# Minibinder design review: an ABC transporter ATP-binding protein

The target is an ABC transporter ATP-binding protein.

Target sequence: MAPILRVEGVKKRFGGNVVLDGVDLEVEKGEIRGLIGPNGAGKTTLFNLISGIYSIDDGKIIFDGKRLDKMKQHEICRAGVARTFQIAKPILGMTVLQNVISGRIFGARQIFNVEKATREAMDILKFVGLEGKASVPVESLAIGDIRRLEIARAIACEPKLILLDEVLAGLSVQEIEVALKFIEEMREKFGVTVIMVEHVMRAVMGISDRVSVLHNGKIICTGKPKEVACNKQVIESYMGRE

Starting binder: DIFDFDYSEFTDEELKAFKEKLDFLKSGDNEEELRKQSPRQRRLILNYAKKMAKSYVKYLKSQ

Computed backbone of the complex, before any changes:
Amino acid sequence: MAPILRVEGVKKRFGGNVVLDGVDLEVEKGEIRGLIGPNGAGKTTLFNLISGIYSIDDGKIIFDGKRLDKMKQHEICRAGVARTFQIAKPILGMTVLQNVISGRIFGARQIFNVEKATREAMDILKFVGLEGKASVPVESLAIGDIRRLEIARAIACEPKLILLDEVLAGLSVQEIEVALKFIEEMREKFGVTVIMVEHVMRAVMGISDRVSVLHNGKIICTGKPKEVACNKQVIESYMGRE
Amino acid sequence: DIFDFDYSEFTDEELKAFKEKLDFLKSGDNEEELRKQSPRQRRLILNYAKKMAKSYVKYLKSQ
């Protein structure tokens, strides 16, 4: 079966700074893929390239048989790629509910009747446990609720592929477990493919089918969590040694 | 036109992000479906696009 996402020889530099130096990555449909690596390894840049925020300098990005690297952001969004950072920061002047409504309008559903979008957004809020805070301004949310909102907005887009960028940051152990259940339910119930960048290593190792390690602009290892955790090159990349 | 909007408050970066949302609304069958909505519904949708664009630019600047 062909992978849903193929990143082939992707390079990206900003001025003289080479950030990605030949990234190869293949993700299967319905997979939860962990993307780990030390800070500065290029993880955010790779997500920015897949989501169309920046253009690649070389290589190809192929999603569901189409060249994402040839698409504008709105085309990538219509193709079913969503990313939490695009909705991660609170939209000031909007409630929790309005933040989820934006995903119904500007996602794969494209619901332009706001009353209908509202009803569907409420169901999504119930799913993530935020229905009681629907009318709350996002500025007043605690970090755990902000993370739940990020997931709700991603679900609202009904993506084929979702890029989760540190959605577990700042959560308690209990909150992390709840968030991981939501991520698994997205995959199991909606067939969503997930790539997640996290620093909570136990969480990423526990939920991922496979893990890819990005170091100095290259994927140095891909495998099952146990295999990656024991890989000498991976351990050395986090130690900052040769 | 249904996409007339006061752009005077936007920075160049915000306007670029907002135009990506307009491109979404103009793509495929979206513009036709949007024209079927009331003027109030269309205004609401454009206000969502405005706030999303501003929030996105603020996020990019914080990276």

Every structure and binding outcome described here is computed rather than measured.

## Helix 3 and the region around helix 2

The first mutant is M52E. In binder helix 3, M52 rests against the target's I91, S102 and F106. With this edit, the complex is predicted to form less readily. Glutamate keeps those neighbours and adds a hydrogen bond to S102 and a salt bridge to target R153, which probably fail to repay the cost of burying a charge. The starting binder remains the working design.

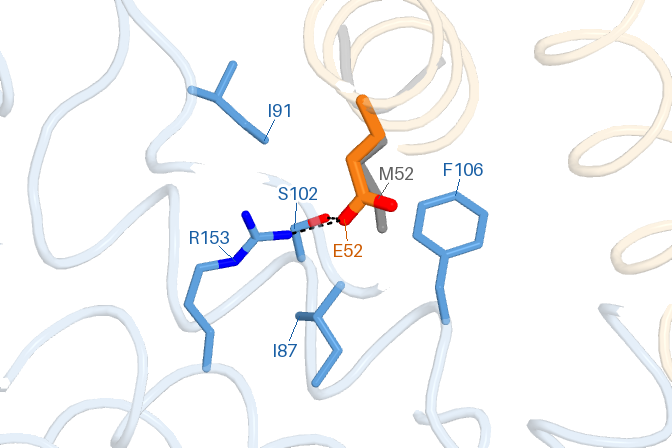
M52E, with the old side chain gray, the new one orange, and target I87, I91, S102, F106 and R153 blue. These views use one predicted model apiece and draw its polar contacts as dashes; the description keeps to bonds found in a majority of the models.

N30G removes a helix 2 side chain that hydrogen-bonds to target Q110 and touches F112. The binder is predicted to hold the target more firmly. Glycine makes little contact, but binder F24 and S27 gain hydrogen bonds to Q110, while Q41 loses its bond to the target's V114 backbone. Glycine may let the preceding loop settle against the target. N30G joins the working design.

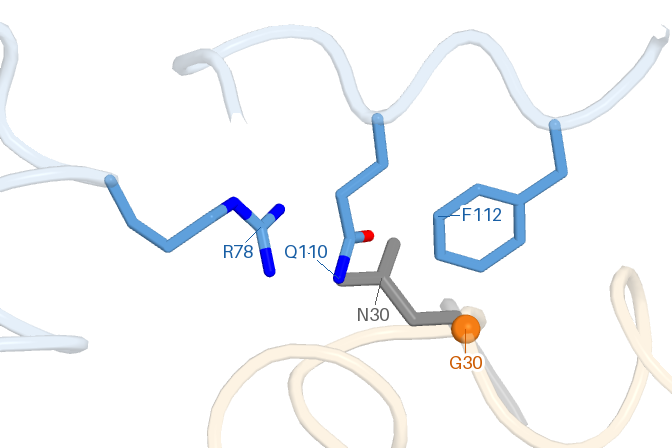
N30G beside target R78, Q110 and F112.

G30N/M52D replaces the glycine grazing target Q110 and F112 and the methionine on target I91 and F106. Predicted binding falls sharply. D52 loses F106, and binder F24 loses its backbone bond to Q110. Undoing N30G and again placing an acid among nonpolar groups probably both contribute.

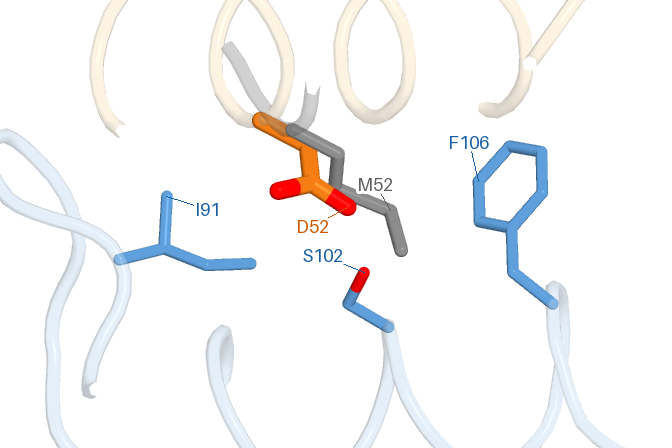
M52D beside target I91, S102 and F106.

L34F/I45T alters L34, which touches target F112, and helix 3's I45, nestled among target I105, F106, F112 and V114. The pair greatly impairs modelled binding. F34 still meets F112, but T45 trades its nonpolar contacts for a hydrogen bond to the F112 backbone, likely a poor exchange.

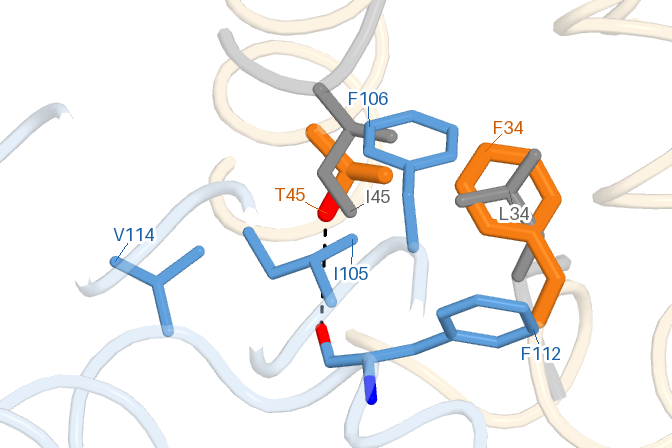
L34F/I45T beside target I105, F106, F112 and V114.

S27E/S55T changes a loop serine hydrogen-bonded to target R78 and Q110, and a helix 3 serine that brushes target K89. In this mutant, the predicted interaction is weakened. T55 meets target I91 and bonds to the L92 backbone, but E27 loses the serine's bonds and approaches target E75. Lost bonds and charge repulsion are plausible causes.

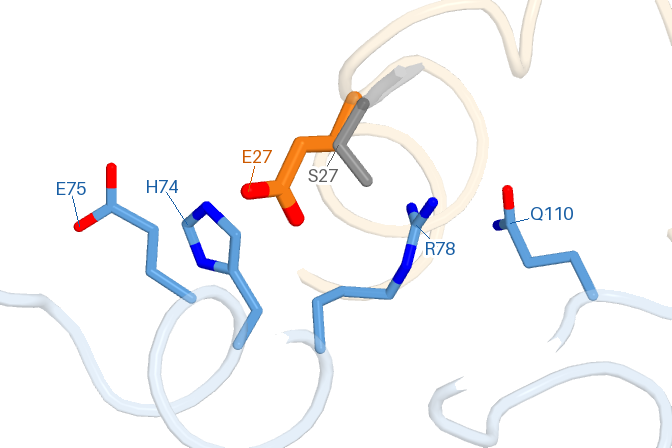
S27E beside target H74, E75, R78 and Q110.

L34K/Y56T replaces the leucine on target F112 and a helix 3 tyrosine that touches target I53 and hydrogen-bonds to Q73. The complex is expected to form far less readily. No reliable arrangement emerges, so lost nonpolar packing is only a possible explanation.

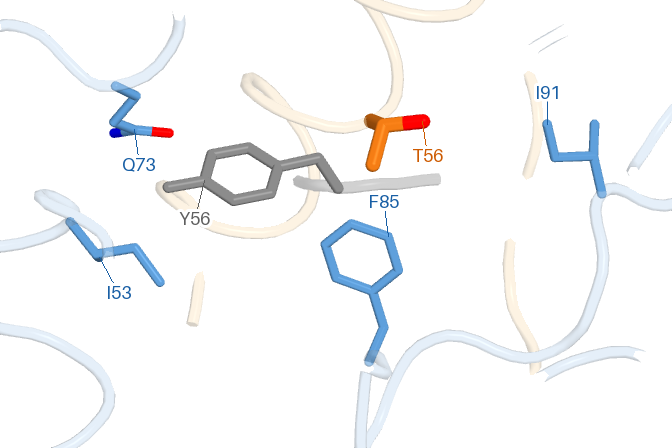
The Y56T site with target I53, Q73, F85 and I91.

Q37Y/L60H edits a loop glutamine lying on target F112 and a helix 3 leucine just reaching target I53. The binder is predicted to hold the target much less firmly. Its placement is too uncertain for contacts to explain why.

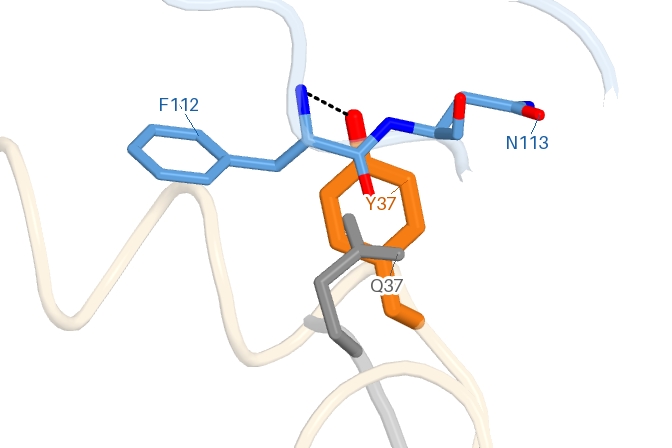
The Q37Y site with target F112 and N113.

## Along helix 3 and across to helix 1

K51N shortens a helix 3 side chain lying against target I91 and M94. Computed binding stays about level. Asparagine keeps only M94, suggesting that the lysine's contact with I91 matters little. The working design keeps K51.

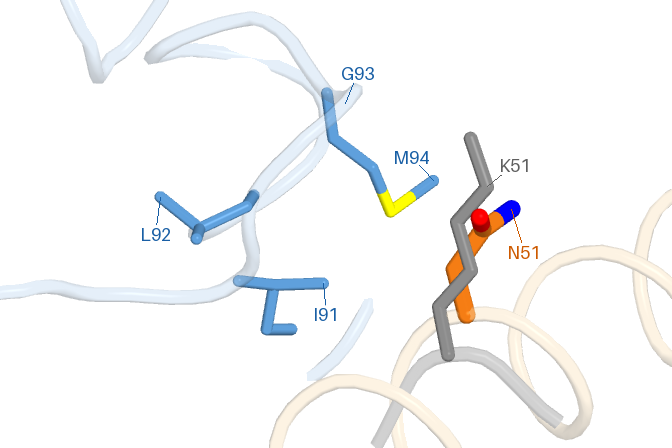
K51N beside target I91, L92, G93 and M94.

K21E/I45H changes helix 1's K21, on target F106, and I45, among target I105, F106, F112 and V114. Together they severely impair predicted binding, and no dependable structure results. A polar ring may fit poorly at position 45, but its effect cannot be separated from the charge reversal.

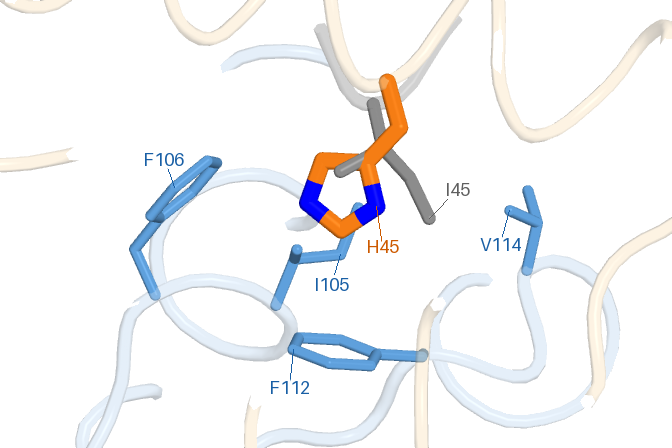
I45H laid onto the earlier design's pose, with target I105, F106, F112 and V114.

K51S/Y59F changes the lysine on target I91 and M94, and helix 3's Y59, which hydrogen-bonds to target R83 and touches F85 and I87. The modelled interaction is roughly preserved. S51 makes only glancing contact and F59 keeps just F85, so neither the long lysine nor the tyrosine hydroxyl appears essential.

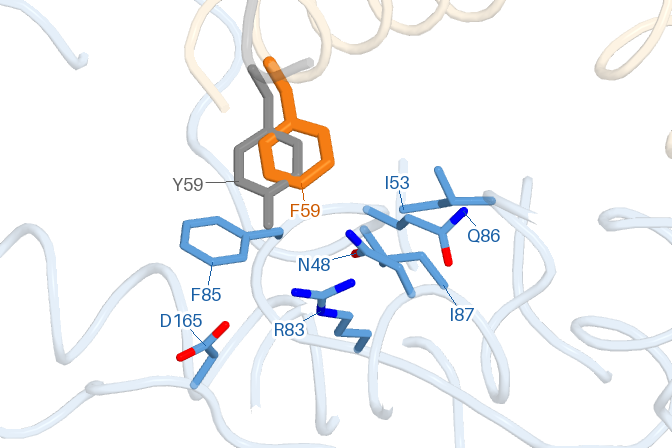
Y59F with nearby target residues including R83, F85 and I87.

K51V/Y59F replaces the same residues, with the same initial contacts. The complex is predicted to form about as readily. V51 touches target M94, while F59 now lies against target K89, again suggesting tolerant positions. Neither Y59F mutant is carried forward.

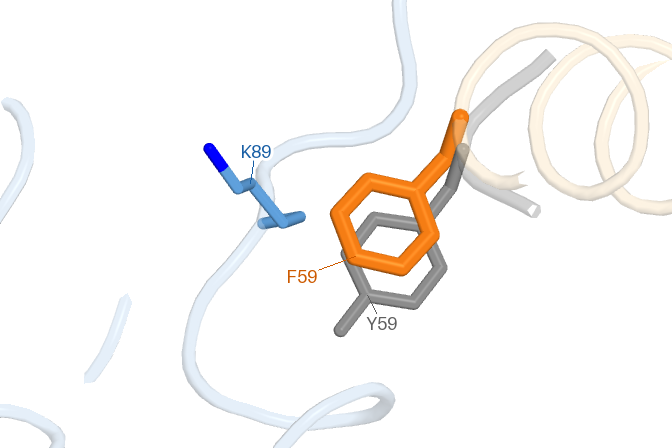
Y59F beside target K89, with the old binder laid onto the new pose.

D4E/K21L alters a loop aspartate with no lasting target contact and the lysine on target F106. The binder is expected to grip the target more firmly. E4 also lacks a steady partner, whereas L21 reaches both F106 and target F85. Binder E20 gains contact with F85 as Y59 loses it. Leucine's fit against aromatic rings is the likelier cause, though it is not tested alone. Both edits enter the working design.

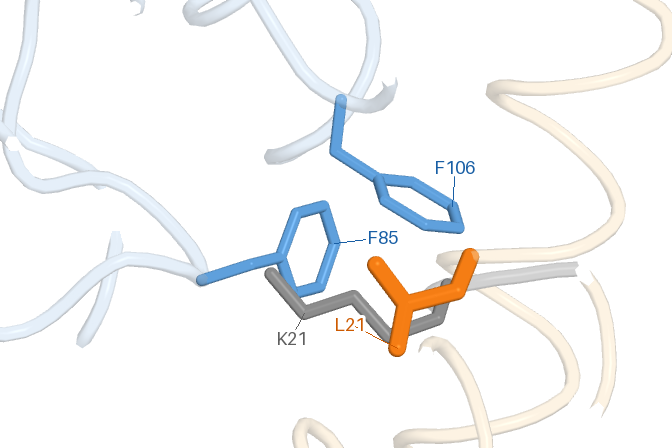
K21L beside target F85 and F106.

L25F enlarges a helix 1 residue seated against target F106 and F112. With it in place, predicted binding falls steeply. F25 keeps both partners, but binder S27 loses its hydrogen bonds to target R78, and F24 loses target G107. The extra bulk probably displaces the neighbouring loop.

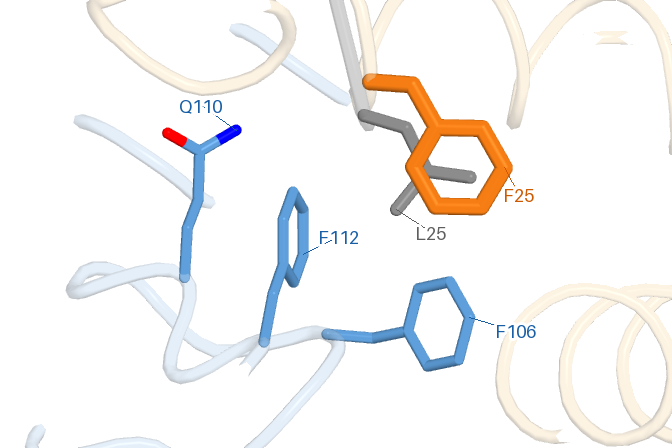
L25F beside target F106, Q110 and F112.

## The target surface around F85, L92 and M94

Y48I/S55T changes helix 3's Y48, spread across target M94, Q98, I101, S102 and I105, and S55, now on target I91. The pair has little effect on computed binding. I48 touches target M94, S102 and F106, while T55 bonds to the L92 backbone. Gains and losses may cancel, and neither edit is kept here.

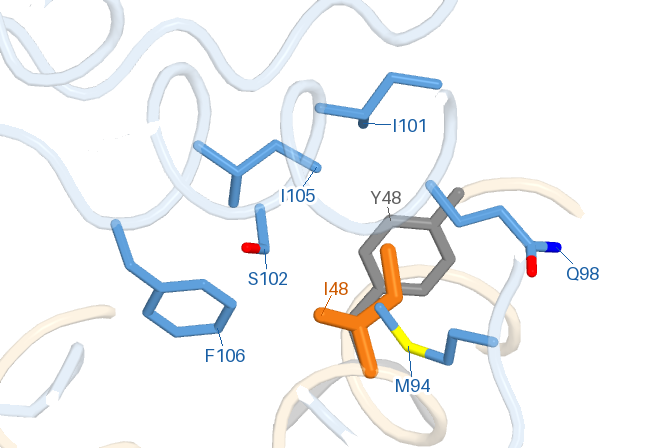
Y48I beside target M94, Q98, I101, S102, I105 and F106.

K19N/S55T replaces a helix 1 lysine with no steady target partner, along with the serine on target I91. The predicted interaction is strengthened. N19 makes no lasting contact, while T55 touches I91 and bonds to the L92 backbone. Binder M52 gains contact with I91, and K58 with L92. Threonine plausibly helps by offering both a methyl and a hydroxyl, although no mutant isolates it. The working design takes both edits.

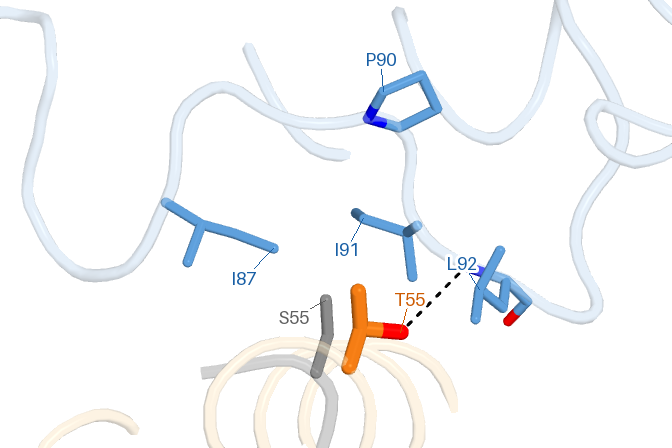
S55T beside target I87, P90, I91 and L92.

E20R/D23E edits helix 1, where E20 hydrogen-bonds to target H74 and touches F85, and D23 leans on H74. The complex is predicted to form far less readily. Both new side chains only skim the target, and binder I45 loses target F106 and V114. Arginine cannot accept hydrogen bonds as glutamate does, a likely cost, though D23E may contribute.

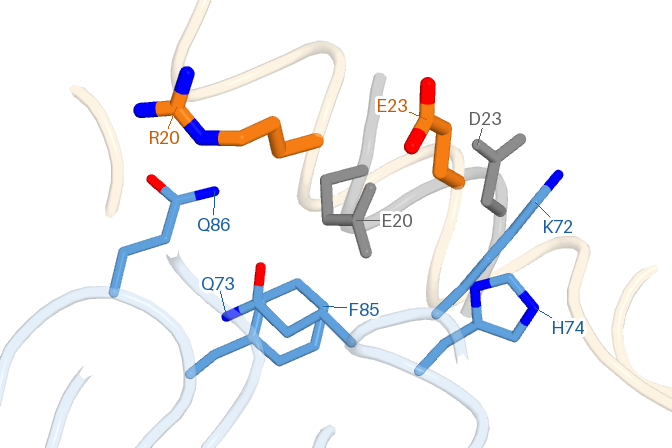
E20R/D23E beside target K72, Q73, H74, F85 and Q86.

L44F/Y48I changes a helix 3 leucine that grazes target V114 and the tyrosine spanning target M94 to I105. The modelled binder holds the target about as firmly. F44 meets target I101 and V114, perhaps making up for the smaller I48, which no longer reaches I101. The pair is not kept.

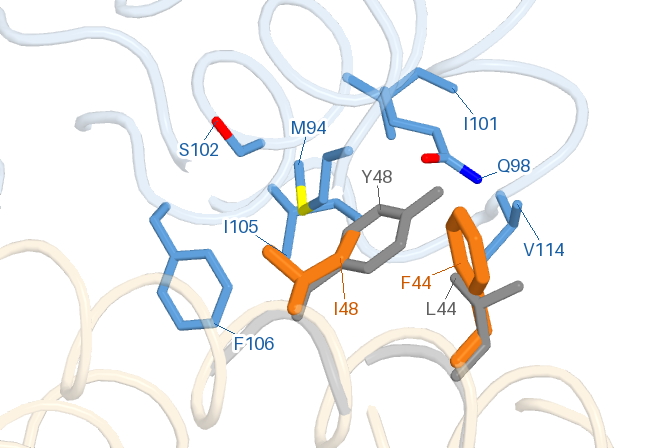
L44F/Y48I with target residues including M94, I101, F106 and V114.

L34F/Y56F alters the leucine on target F112 and the tyrosine that touches target I53, Q86 and I87 and bonds to Q73. Predicted binding stays roughly level. F34 retains F112, and F56 meets target I53, F85 and Q86 without the Q73 bond. This tolerance points to I45T as the main liability in L34F/I45T. The working design is unchanged.

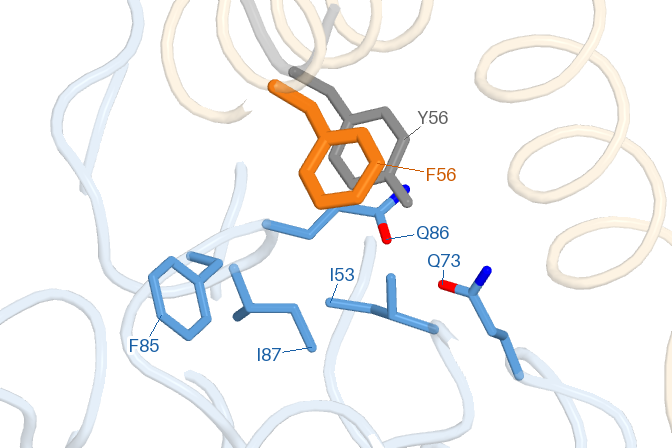
Y56F beside target I53, Q73, F85, Q86 and I87.

## The interface as a whole

The best design carries D4E/K19N/K21L/N30G/S55T and is predicted to bind far better than the starting binder.

Final sequence: DIFEFDYSEFTDEELKAFNELLDFLKSGDGEEELRKQSPRQRRLILNYAKKMAKTYVKYLKSQ

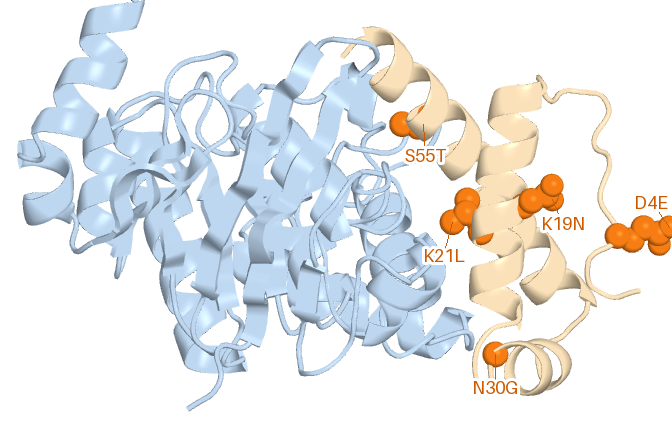
The final complex, with the target pale blue, the binder pale orange and the changed side chains as orange spheres.

The predictions favor closely fitted nonpolar side chains over the target's F85, I91, F106 and F112, supplied by binder L21, F24, L25, L34, I45 and M52. Around that core, they favor hydrogen bonds from binder E20, S27 and T55 to target H74, Q110 and the L92 backbone respectively, with glycine at binder position 30. Binder positions 44, 48 and 51 appear more forgiving, and 34, 56 and 59 accept phenylalanine in the combinations tried.

The predictions disfavor an acid at binder position 52 and phenylalanine's bulk at 25. Paired edits also caution against polar residues at 45, lysine at 34, glutamate at 27 and arginine at 20. On this target, a new hydrogen bond or salt bridge seems unlikely to make up for disturbing the nonpolar core.